Mutations in an antibody Fv modelled against an HTH HARE-type domain

The surface covered by the binder combined helix, strand and loop, with hydrophobic side chains interspersed among arginines. It belonged to an HTH HARE-type domain-containing protein from Acidimicrobiales. All structures and effects on binding came from prediction rather than measurement, and are presumably reasonable estimates.

Target sequence: MEPMPIRGLLLRRAVLGVLLRERGSMTVAEVVSELHARGVTTSAATHKPPNAVVADLLGYQVRIGRVVRIRRGVYSAMPAAFSRTTKWRCLHWQDGLPTSHEF

Starting Fv: VH: QVHLVQSGSELKKPGASVKVSCKASGYGFTVKFIKWVRQAPGQGLEWMGWINPEAGIPAYAQGFTGRFVFSLDTSVDTAFLEISSLKTEDTGIYYCATSLAYTDPDLIDYNFILAVWGRGTLVTVSS VL: QSVLTQPPSASGTPGQSVNISCSGSSSNIGVFGVYWYQQLPGTAPKLLIYRNDERPSGVPDRFSGSKSDTSASLAISGLRSEDEADYYCATVDLKILALLFGGGTKLTVL

The two are predicted to dock like this:
Amino acid sequence: MEPMPIRGLLLRRAVLGVLLRERGSMTVAEVVSELHARGVTTSAATHKPPNAVVADLLGYQVRIGRVVRIRRGVYSAMPAAFSRTTKWRCLHWQDGLPTSHEF
Amino acid sequence: QVHLVQSGSELKKPGASVKVSCKASGYGFTVKFIKWVRQAPGQGLEWMGWINPEAGIPAYAQGFTGRFVFSLDTSVDTAFLEISSLKTEDTGIYYCATSLAYTDPDLIDYNFILAVWGRGTLVTVSS
Amino acid sequence: QSVLTQPPSASGTPGQSVNISCSGSSSNIGVFGVYWYQQLPGTAPKLLIYRNDERPSGVPDRFSGSKSDTSASLAISGLRSEDEADYYCATVDLKILALLFGGGTKLTVL
């Protein structure tokens, strides 16, 4: 079964949601692996591998304080930087996925 | 060299509000994460949290999620700490601090280093 | 509960060496670099050491830091009367993603 490509706000929520569920930290590869385990991946439209797309996304989240870089390539969510509503939306990111017959 | 200039001492009664300012200068007019630290009289340092200047997103330490508000006015490179419903236990010196120039945003020091400090603002809450 | 433990006081005479300890845990000092801050009487704190043993520009090399497992130490050699201050260790704690400060050590130079 091919993973569904996601992008934009849904991809952001998925990445942040994966980090928010993790009680420790994750590498970029671990985030990508978790996305794949959930049946999703990054869009091929950028011609970047999933690791590069996720790394770029996480870099911005570090700049705005929602994600902290523990060390090179290792990230953790900063829950204190999320409103209750935003945290809920990220934790429930799978609710925004189309059903399998929605294409 | 970055300099942080804080507003002057405040004397308040319980129930009032206070707004402490922290103006950054000498940093090319781009404010990095501004961190806030409290020191009660005769006590140690206490982490309060930060505000991100690019997106205005605050992160508050546990115990500071209620009456404490971090904000920014980027037009004047100034961060603010507002404390509402003041209590006598809010008495203390409130410091702002920020990272070194050229601190790598991919290192945890970007978020937590207190490399440059303001001189502090004494807030006294007394009946 | 996440805490960094420092002795409340330390003392020495001019010219001596002193060490100030900082005891933490596997979720803080065991993971992250340690900062040391000096607070001279009546002044704001000043960054003395970061990443366990790095000195900012302007900090004399008689100040040095080290870390082993879940503990850190600040060493001051050639002690001078102007070193009389409060010293705080600090580090990030992975469980709460916040900065922890030690309780501080008052150094007296006799």

Numbering is sequential along each chain. Binder residues are marked HC (heavy chain) or LC (light chain), and unmarked residues belong to the target. At the start, CDR-H1 and CDR-H2 covered Arg63 through Arg66 and Met78, Ala80 and Ala81. CDR-H3 met Val68 and Arg69, and the LC touched Ile70 and Met78. Each trial was compared with the baseline, the best design up to that point.

Trial 1. Proline in place of HC Phe33 was strongly disfavored by the calculation. The CDR-H1 phenylalanine had packed against Arg63 and Gly65, whereas the variant could not be placed reliably on the target. Glycine leaves backbone exposed for a flat ring to cover, and proline probably lacked the reach to do so.

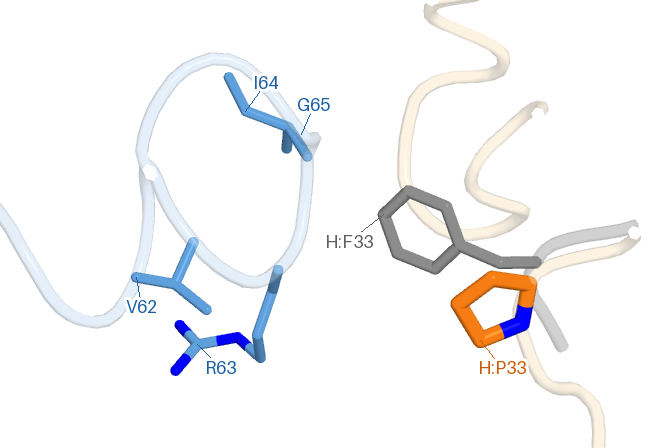
Proline in place of HC Phe33 near Val62 through Gly65, with the old side chain gray, the new one orange and target residues blue. Throughout, dashed lines are the polar contacts of just the one model drawn; the text goes by what most predictions agree on, which may be fewer bonds.

Trial 2. Tryptophan in place of HC Pro58 was computed to be favorable and entered the baseline. Both residues only grazed Ala80 and Ala81. Nearby, HC Trp50 exchanged its contact with Met78 for one with Ala81, and HC Asn52 stopped packing on Ile64. The benefit may have come from CDR-H2 settling differently without the proline.

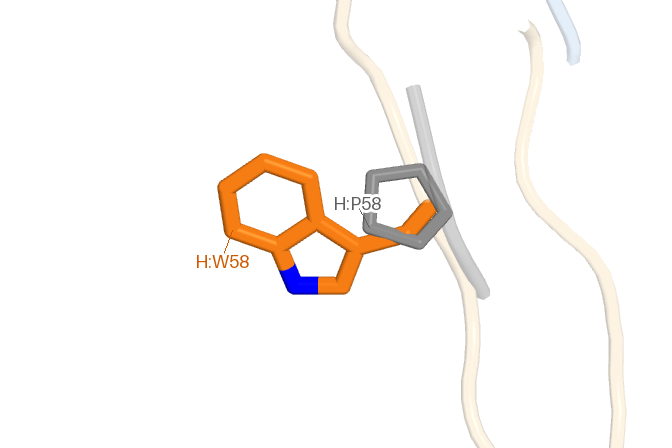
Tryptophan in place of HC Pro58, with no target residue close enough to be drawn.

Trial 3. Tryptophan in place of HC Phe33, arginine in place of HC Tyr110 and glutamine in place of HC Phe112 were together computed to be highly unfavorable. The original rings had covered Arg63 through Gly65, Arg63, and Met78, respectively. No dependable binding mode remained. An arginine brought close to Arg63 might have been repelled, but no mutation could be blamed individually.

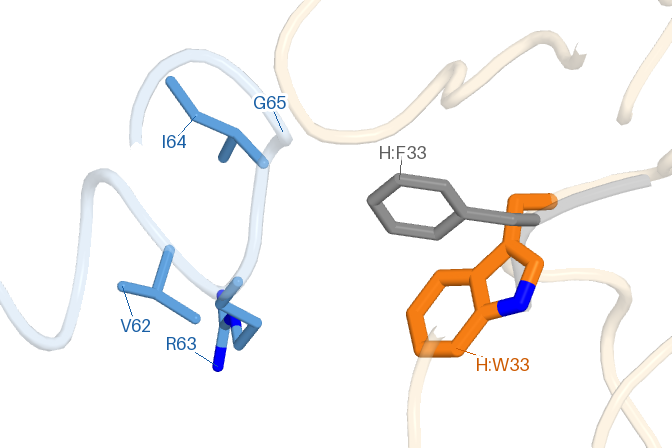
Tryptophan in place of HC Phe33, laid onto the earlier design's pose beside Val62 through Gly65.

Trial 4. With aspartate in place of HC Phe33, isoleucine in place of HC Asn52 and leucine in place of HC Ile108, the design was strongly disfavored. Its position on the target became uncertain. In the baseline, HC Asn52 hydrogen-bonded to the Ile64 backbone, which an isoleucine side chain cannot do, and HC Ile108 rested on Val68. Aspartate also put a charge where a ring had packed.

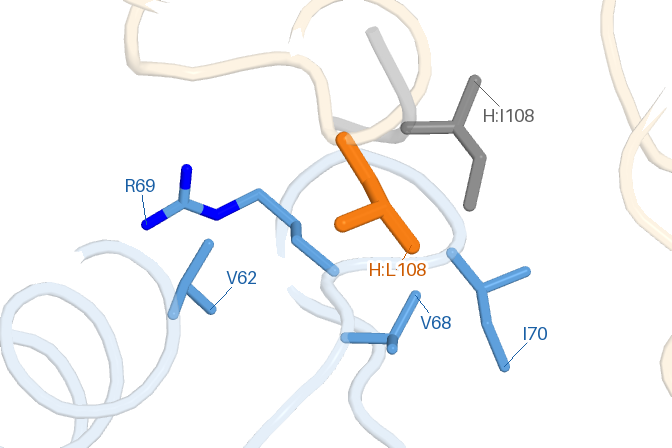
Leucine in place of HC Ile108, laid onto the earlier design's pose beside Val62, Val68, Arg69 and Ile70.

Trial 5. Threonine in place of both HC Gly28 and HC Leu107, with leucine in place of HC Asn111, was favored by the calculation, and all three were carried forward. Neither threonine held a steady target contact. HC Leu111 lightly touched Gly65, Val68 and Met78, where asparagine had brushed Val62 and Gly65. New hydrogen bonds joined the HC Pro105 backbone to Arg69 and HC Tyr110 to the Val62 backbone, suggesting that CDR-H3 as a whole sat better.

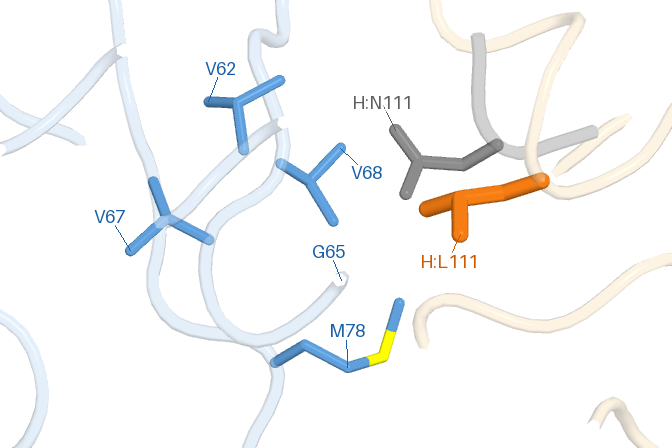
Leucine in place of HC Asn111, shown with Val62, Gly65, Val67, Val68 and Met78.

Trial 6. Glycine in place of HC Asp106 was computed to be neutral and was not retained. The aspartate's salt bridge, by then with Arg72, gave way to a hydrogen bond from the glycine backbone to Arg69. HC Pro105 lost its bond to Arg69, and HC Tyr110 lost its hold on Val62. The loop apparently had alternative, comparable ways of engaging the target.

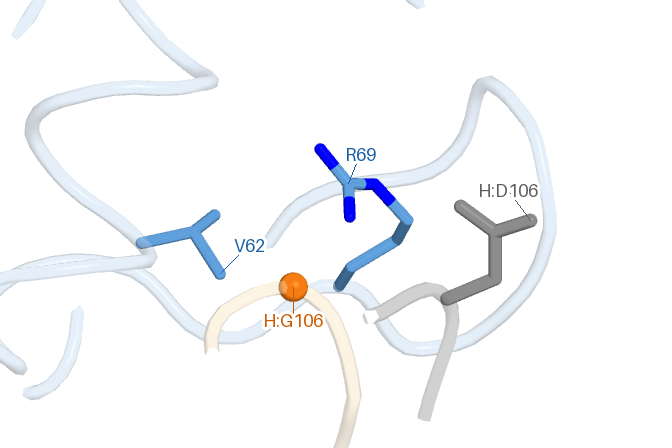
Glycine in place of HC Asp106 near Val62 and Arg69, with the old binder laid onto the new pose.

Trial 7. Serine in place of HC Ala55, threonine in place of HC Trp58 and serine in place of LC Gly33 made little computed difference, and the baseline stood. HC Ser55 touched Ile64 more lightly than alanine had, and LC position 33 still lacked a steady contact. HC Thr58 skimmed Ala80 and Ala81 just as tryptophan did, suggesting that the large ring was dispensable.

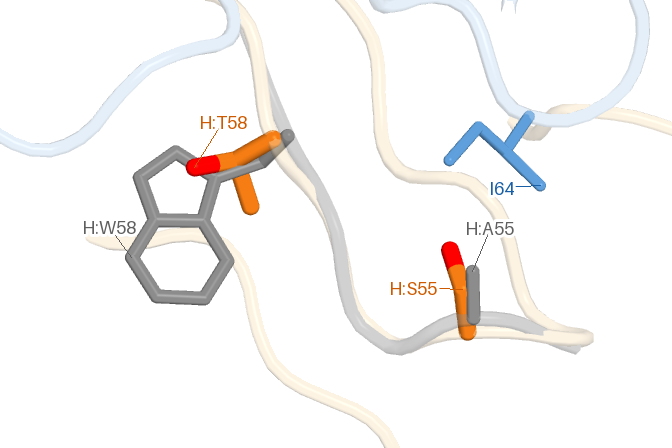
Threonine in place of HC Trp58 and serine in place of HC Ala55, shown with Ile64.

Trial 8. Isoleucine in place of LC Val31 was neither favored nor disfavored, so valine stayed. Both side chains made only glancing contact with Ile70. One extra carbon at this edge of CDR-L1 evidently added no useful packing.

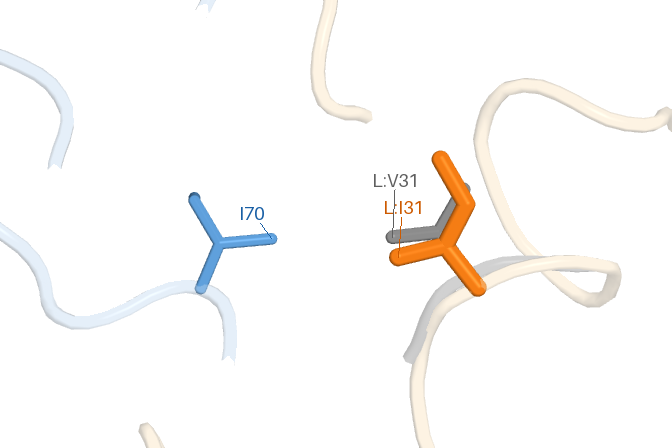
Isoleucine in place of LC Val31, shown with Ile70.

Trial 9. The combination of methionine in place of HC Tyr110, aspartate in place of LC Phe32 and serine in place of LC Leu97 was computed to be very unfavorable. Methionine lacked the tyrosine's hydrogen bond and only brushed Val62. Aspartate lost the ring's packing on Ile70, a hydrophobic partner poorly suited to a charge, although serine still met Met78. HC Ile57 also left Ala81, and a new contact between HC Leu111 and Val68 did not compensate.

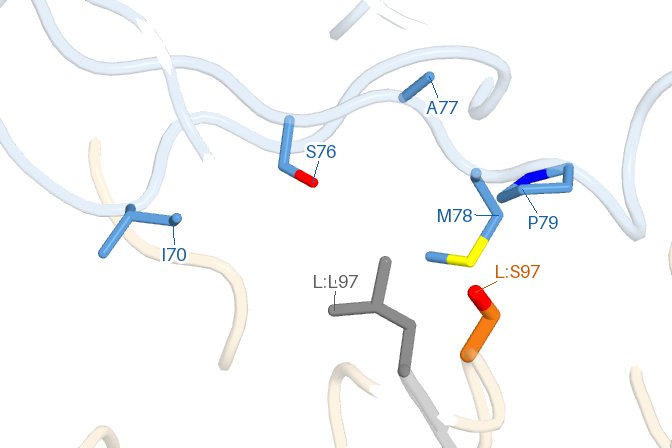
Serine in place of LC Leu97, shown with Ile70 and Ser76 through Pro79.

Trial 10. Valine in place of HC Phe33, histidine in place of HC Asn52 and phenylalanine in place of LC Leu94 were heavily disfavored as a set. The original residues had covered Ile64 and Gly65, bonded to the Ile64 backbone and packed on Ile70, respectively. The variant yielded no trustworthy complex, so hydrophobicity at HC position 33 and hydrogen-bonding capacity at HC position 52 did not suffice in this combination.

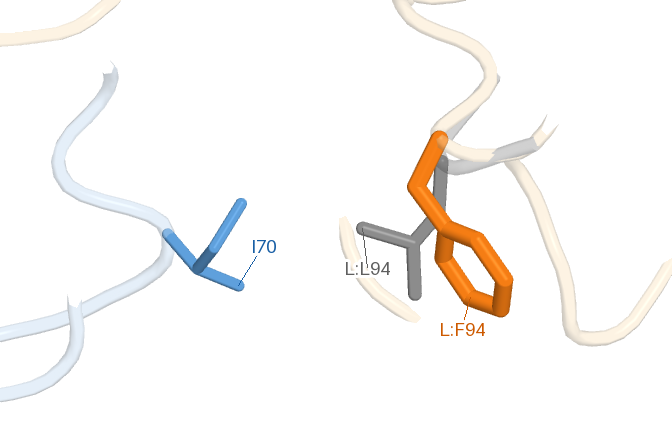
Phenylalanine in place of LC Leu94, laid onto the earlier design's pose beside Ile70.

Trial 11. Valine in place of HC Asn52, serine in place of HC Asp106 and arginine in place of HC Tyr110 gave a highly unfavorable computed result. The replaced residues had bonded to the Ile64 backbone, Arg72 and the Val62 backbone, respectively, and no clear pose survived. Since trial 6 had tolerated losing the latter two interactions, the missing asparagine or the added positive charge was the likelier cause.

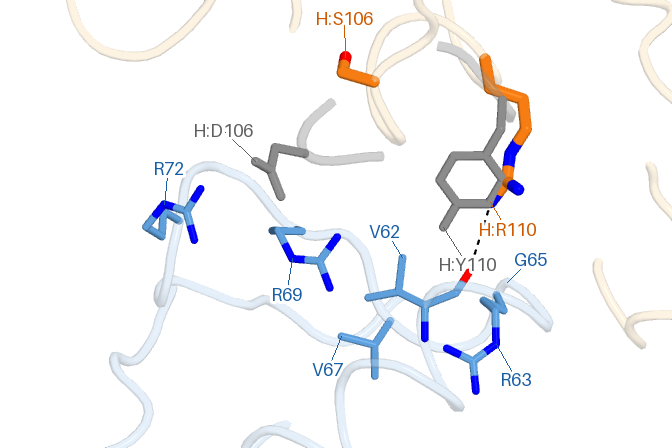
Arginine in place of HC Tyr110 and serine in place of HC Asp106, shown with Val62, Arg63, Gly65, Val67, Arg69 and Arg72.

Trial 12. Tryptophan in place of LC Leu97 was disfavored by the calculation. Leucine had packed on Met78, and the larger ring extended to Val68, Ile70 and Ser76 as well. HC Trp50 regained Met78, but LC Leu94 lost Ile70. The tryptophan may have crowded out its CDR-L3 neighbor, so broader contact did not mean a better predicted fit.

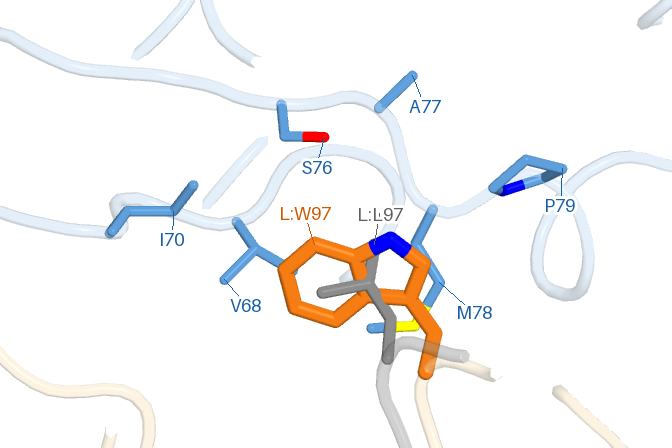
Tryptophan in place of LC Leu97, shown with Val68, Ile70 and Ser76 through Pro79.

Trial 13. Tyrosine in place of HC Ile108, leucine in place of HC Tyr110 and tyrosine in place of LC Leu94 were jointly computed to be unfavorable. Packing on Val68 became a loose approach by HC Tyr108 to Val68 through Ile70. HC Leu110 lay against Arg63 without the former bond to Val62, and LC Tyr94 failed to hold Ile70. The bulkier tyrosines perhaps fitted these aliphatic partners less well.

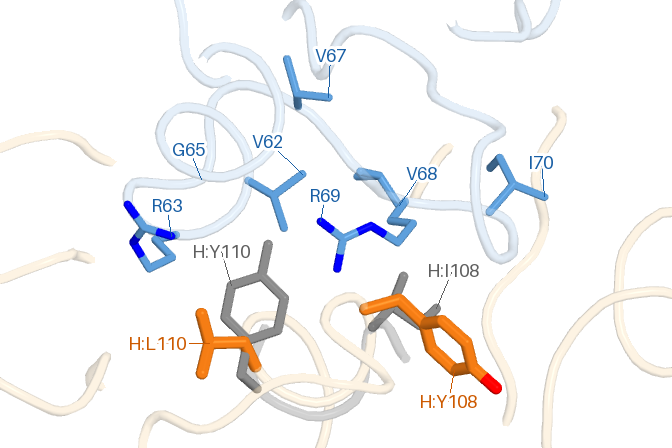
Leucine in place of HC Tyr110 and tyrosine in place of HC Ile108, shown with Val62, Arg63, Gly65 and Val67 through Ile70.

Trial 14. Glutamine in place of HC Leu111 left the calculation essentially unchanged and was not adopted. Light contacts with Gly65, Val68 and Met78 were replaced by hydrogen bonds to the Val62 and Val67 backbones. However, HC Tyr110 released Val62 and HC Pro105 released Arg69, so the gains and losses plausibly cancelled.

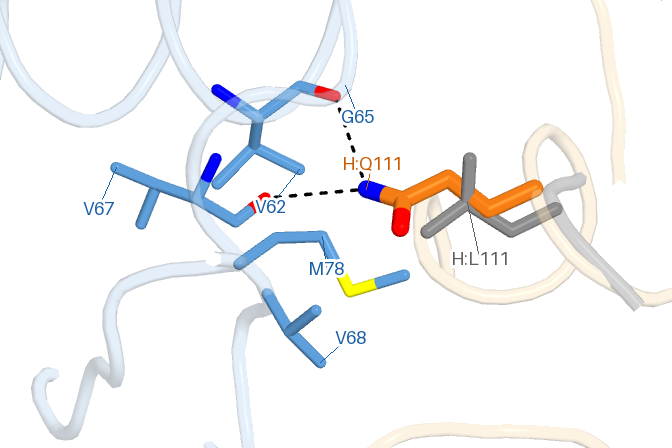
Glutamine in place of HC Leu111, shown with Val62, Gly65, Val67, Val68 and Met78.

Trial 15. Threonine in place of HC Phe33, with leucine in place of both HC Asn52 and HC Ile108, was strongly disfavored. As in trial 4, residues contacting Ile64, Gly65 and Val68 were changed together, and the binder had no well-defined placement. Threonine offers little covering surface, and leucine resembles asparagine in size but cannot form its side-chain hydrogen bond.

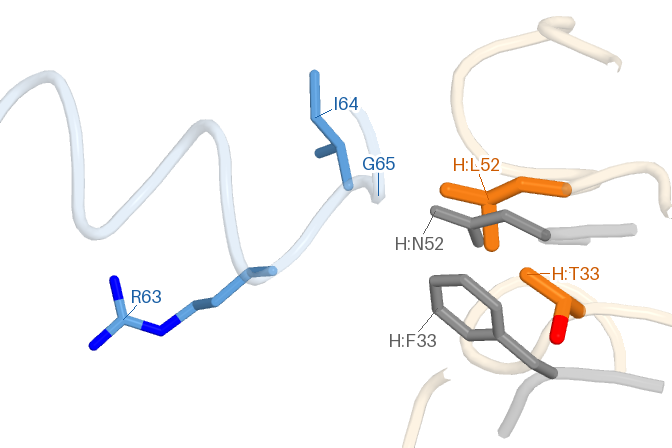
Leucine in place of HC Asn52 and threonine in place of HC Phe33, shown with Arg63, Ile64 and Gly65.

Trial 16. Asparagine in place of HC Trp50, threonine in place of HC Ile57 and leucine in place of LC Phe32 were computed to be very unfavorable. HC Trp50 had covered Gly65 and Ala81, HC Ile57 had spanned Ile64, Arg66 and Ala81, and LC Phe32 had met Ile70. All three replacements were smaller, and the lost nonpolar surface may explain why no reliable complex emerged.

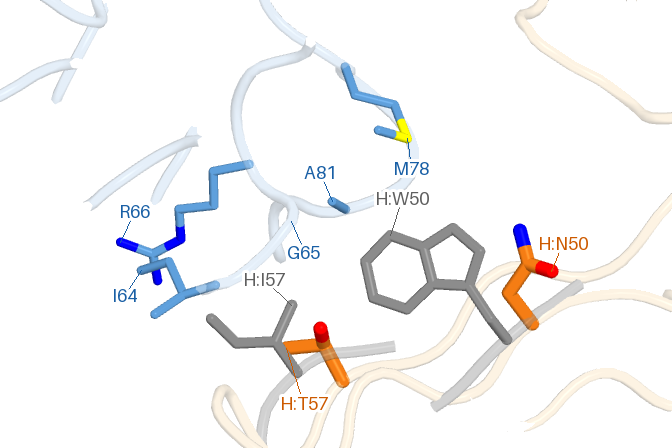
Threonine in place of HC Ile57 and asparagine in place of HC Trp50, shown with Ile64, Gly65, Arg66, Met78 and Ala81.

Trial 17. Threonine in place of HC Trp58, serine in place of HC Pro105 and arginine in place of HC Ile113 were favored by the calculation and became the baseline. HC Thr58 remained marginal to Ala80 and Ala81. HC Ser105 lost the proline's backbone bond to Arg69, and HC position 113 had no steady contact before or after. Instead, HC Tyr102 packed on Val62, and both it and the HC Asp104 backbone bonded to Arg69. HC Ile108 left Val68 and HC Phe112 left Met78. The benefit probably reflected a rearranged CDR-H3, though no single mutation was isolated.

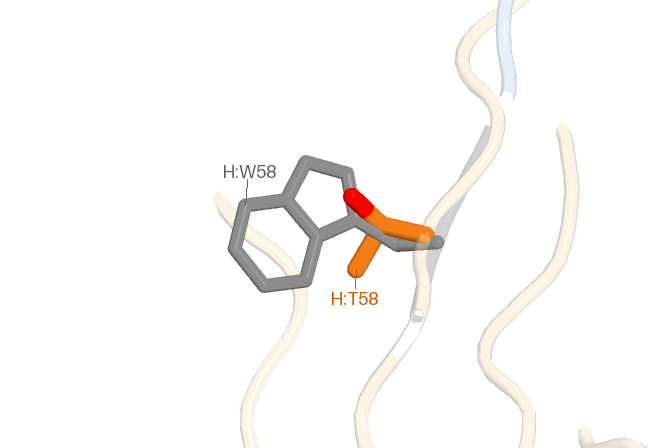
Threonine in place of HC Trp58, with no target residue near enough to be drawn.

The trial 17 design was the best overall, with a confidently modelled interface, and was strongly favored over the start. It carried HC Thr28, Thr58, Ser105, Thr107, Leu111 and Arg113, with the LC unchanged.

Final Fv: VH: QVHLVQSGSELKKPGASVKVSCKASGYTFTVKFIKWVRQAPGQGLEWMGWINPEAGITAYAQGFTGRFVFSLDTSVDTAFLEISSLKTEDTGIYYCATSLAYTDSDTIDYLFRLAVWGRGTLVTVSS VL: QSVLTQPPSASGTPGQSVNISCSGSSSNIGVFGVYWYQQLPGTAPKLLIYRNDERPSGVPDRFSGSKSDTSASLAISGLRSEDEADYYCATVDLKILALLFGGGTKLTVL

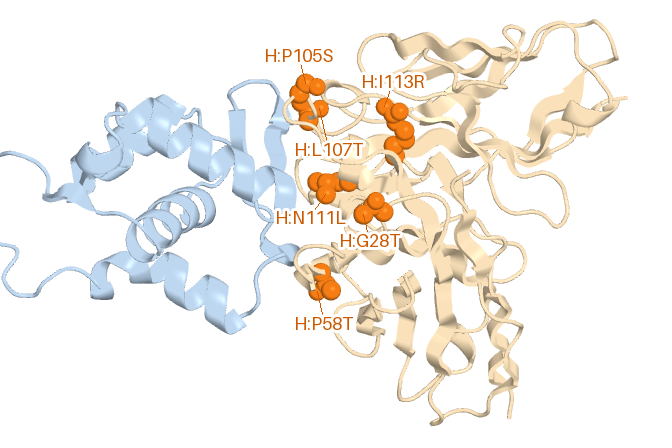
The final complex, with the target pale blue, the binder pale orange and side chains differing from the start as orange spheres.

For this target, the predictions favored hydrophobic cover of Ile64, Gly65, Ala80 and Ala81 by HC Phe33, Trp50, Ala55, Ile57 and Ala59, with the small amide of HC Asn52 bonding to the Ile64 backbone. Every variant at HC position 33 or 52 lost a reliable pose, although only the proline at HC position 33 was tested alone. On Val68, Ile70 and Met78, the preferred arrangement was the ring of LC Phe32 with leucines at LC positions 94 and 97.

Among the polar contacts, the final model paired Arg63 with the acidic HC Glu54 and offered Arg69 hydrogen bonds from HC Tyr102 and the backbones of HC Asp104 and Asp106. HC Tyr110 packed on Val62 and bonded to its backbone. The favorable mutations lay at the margins, including replacement of the prolines at HC positions 58 and 105, and seemed to act by repositioning neighbors. The predictions argued against smaller or charged substitutes for the hydrophobic core, bulky rings in place of the CDR-L3 leucines and, more tentatively, any replacement of HC Tyr110.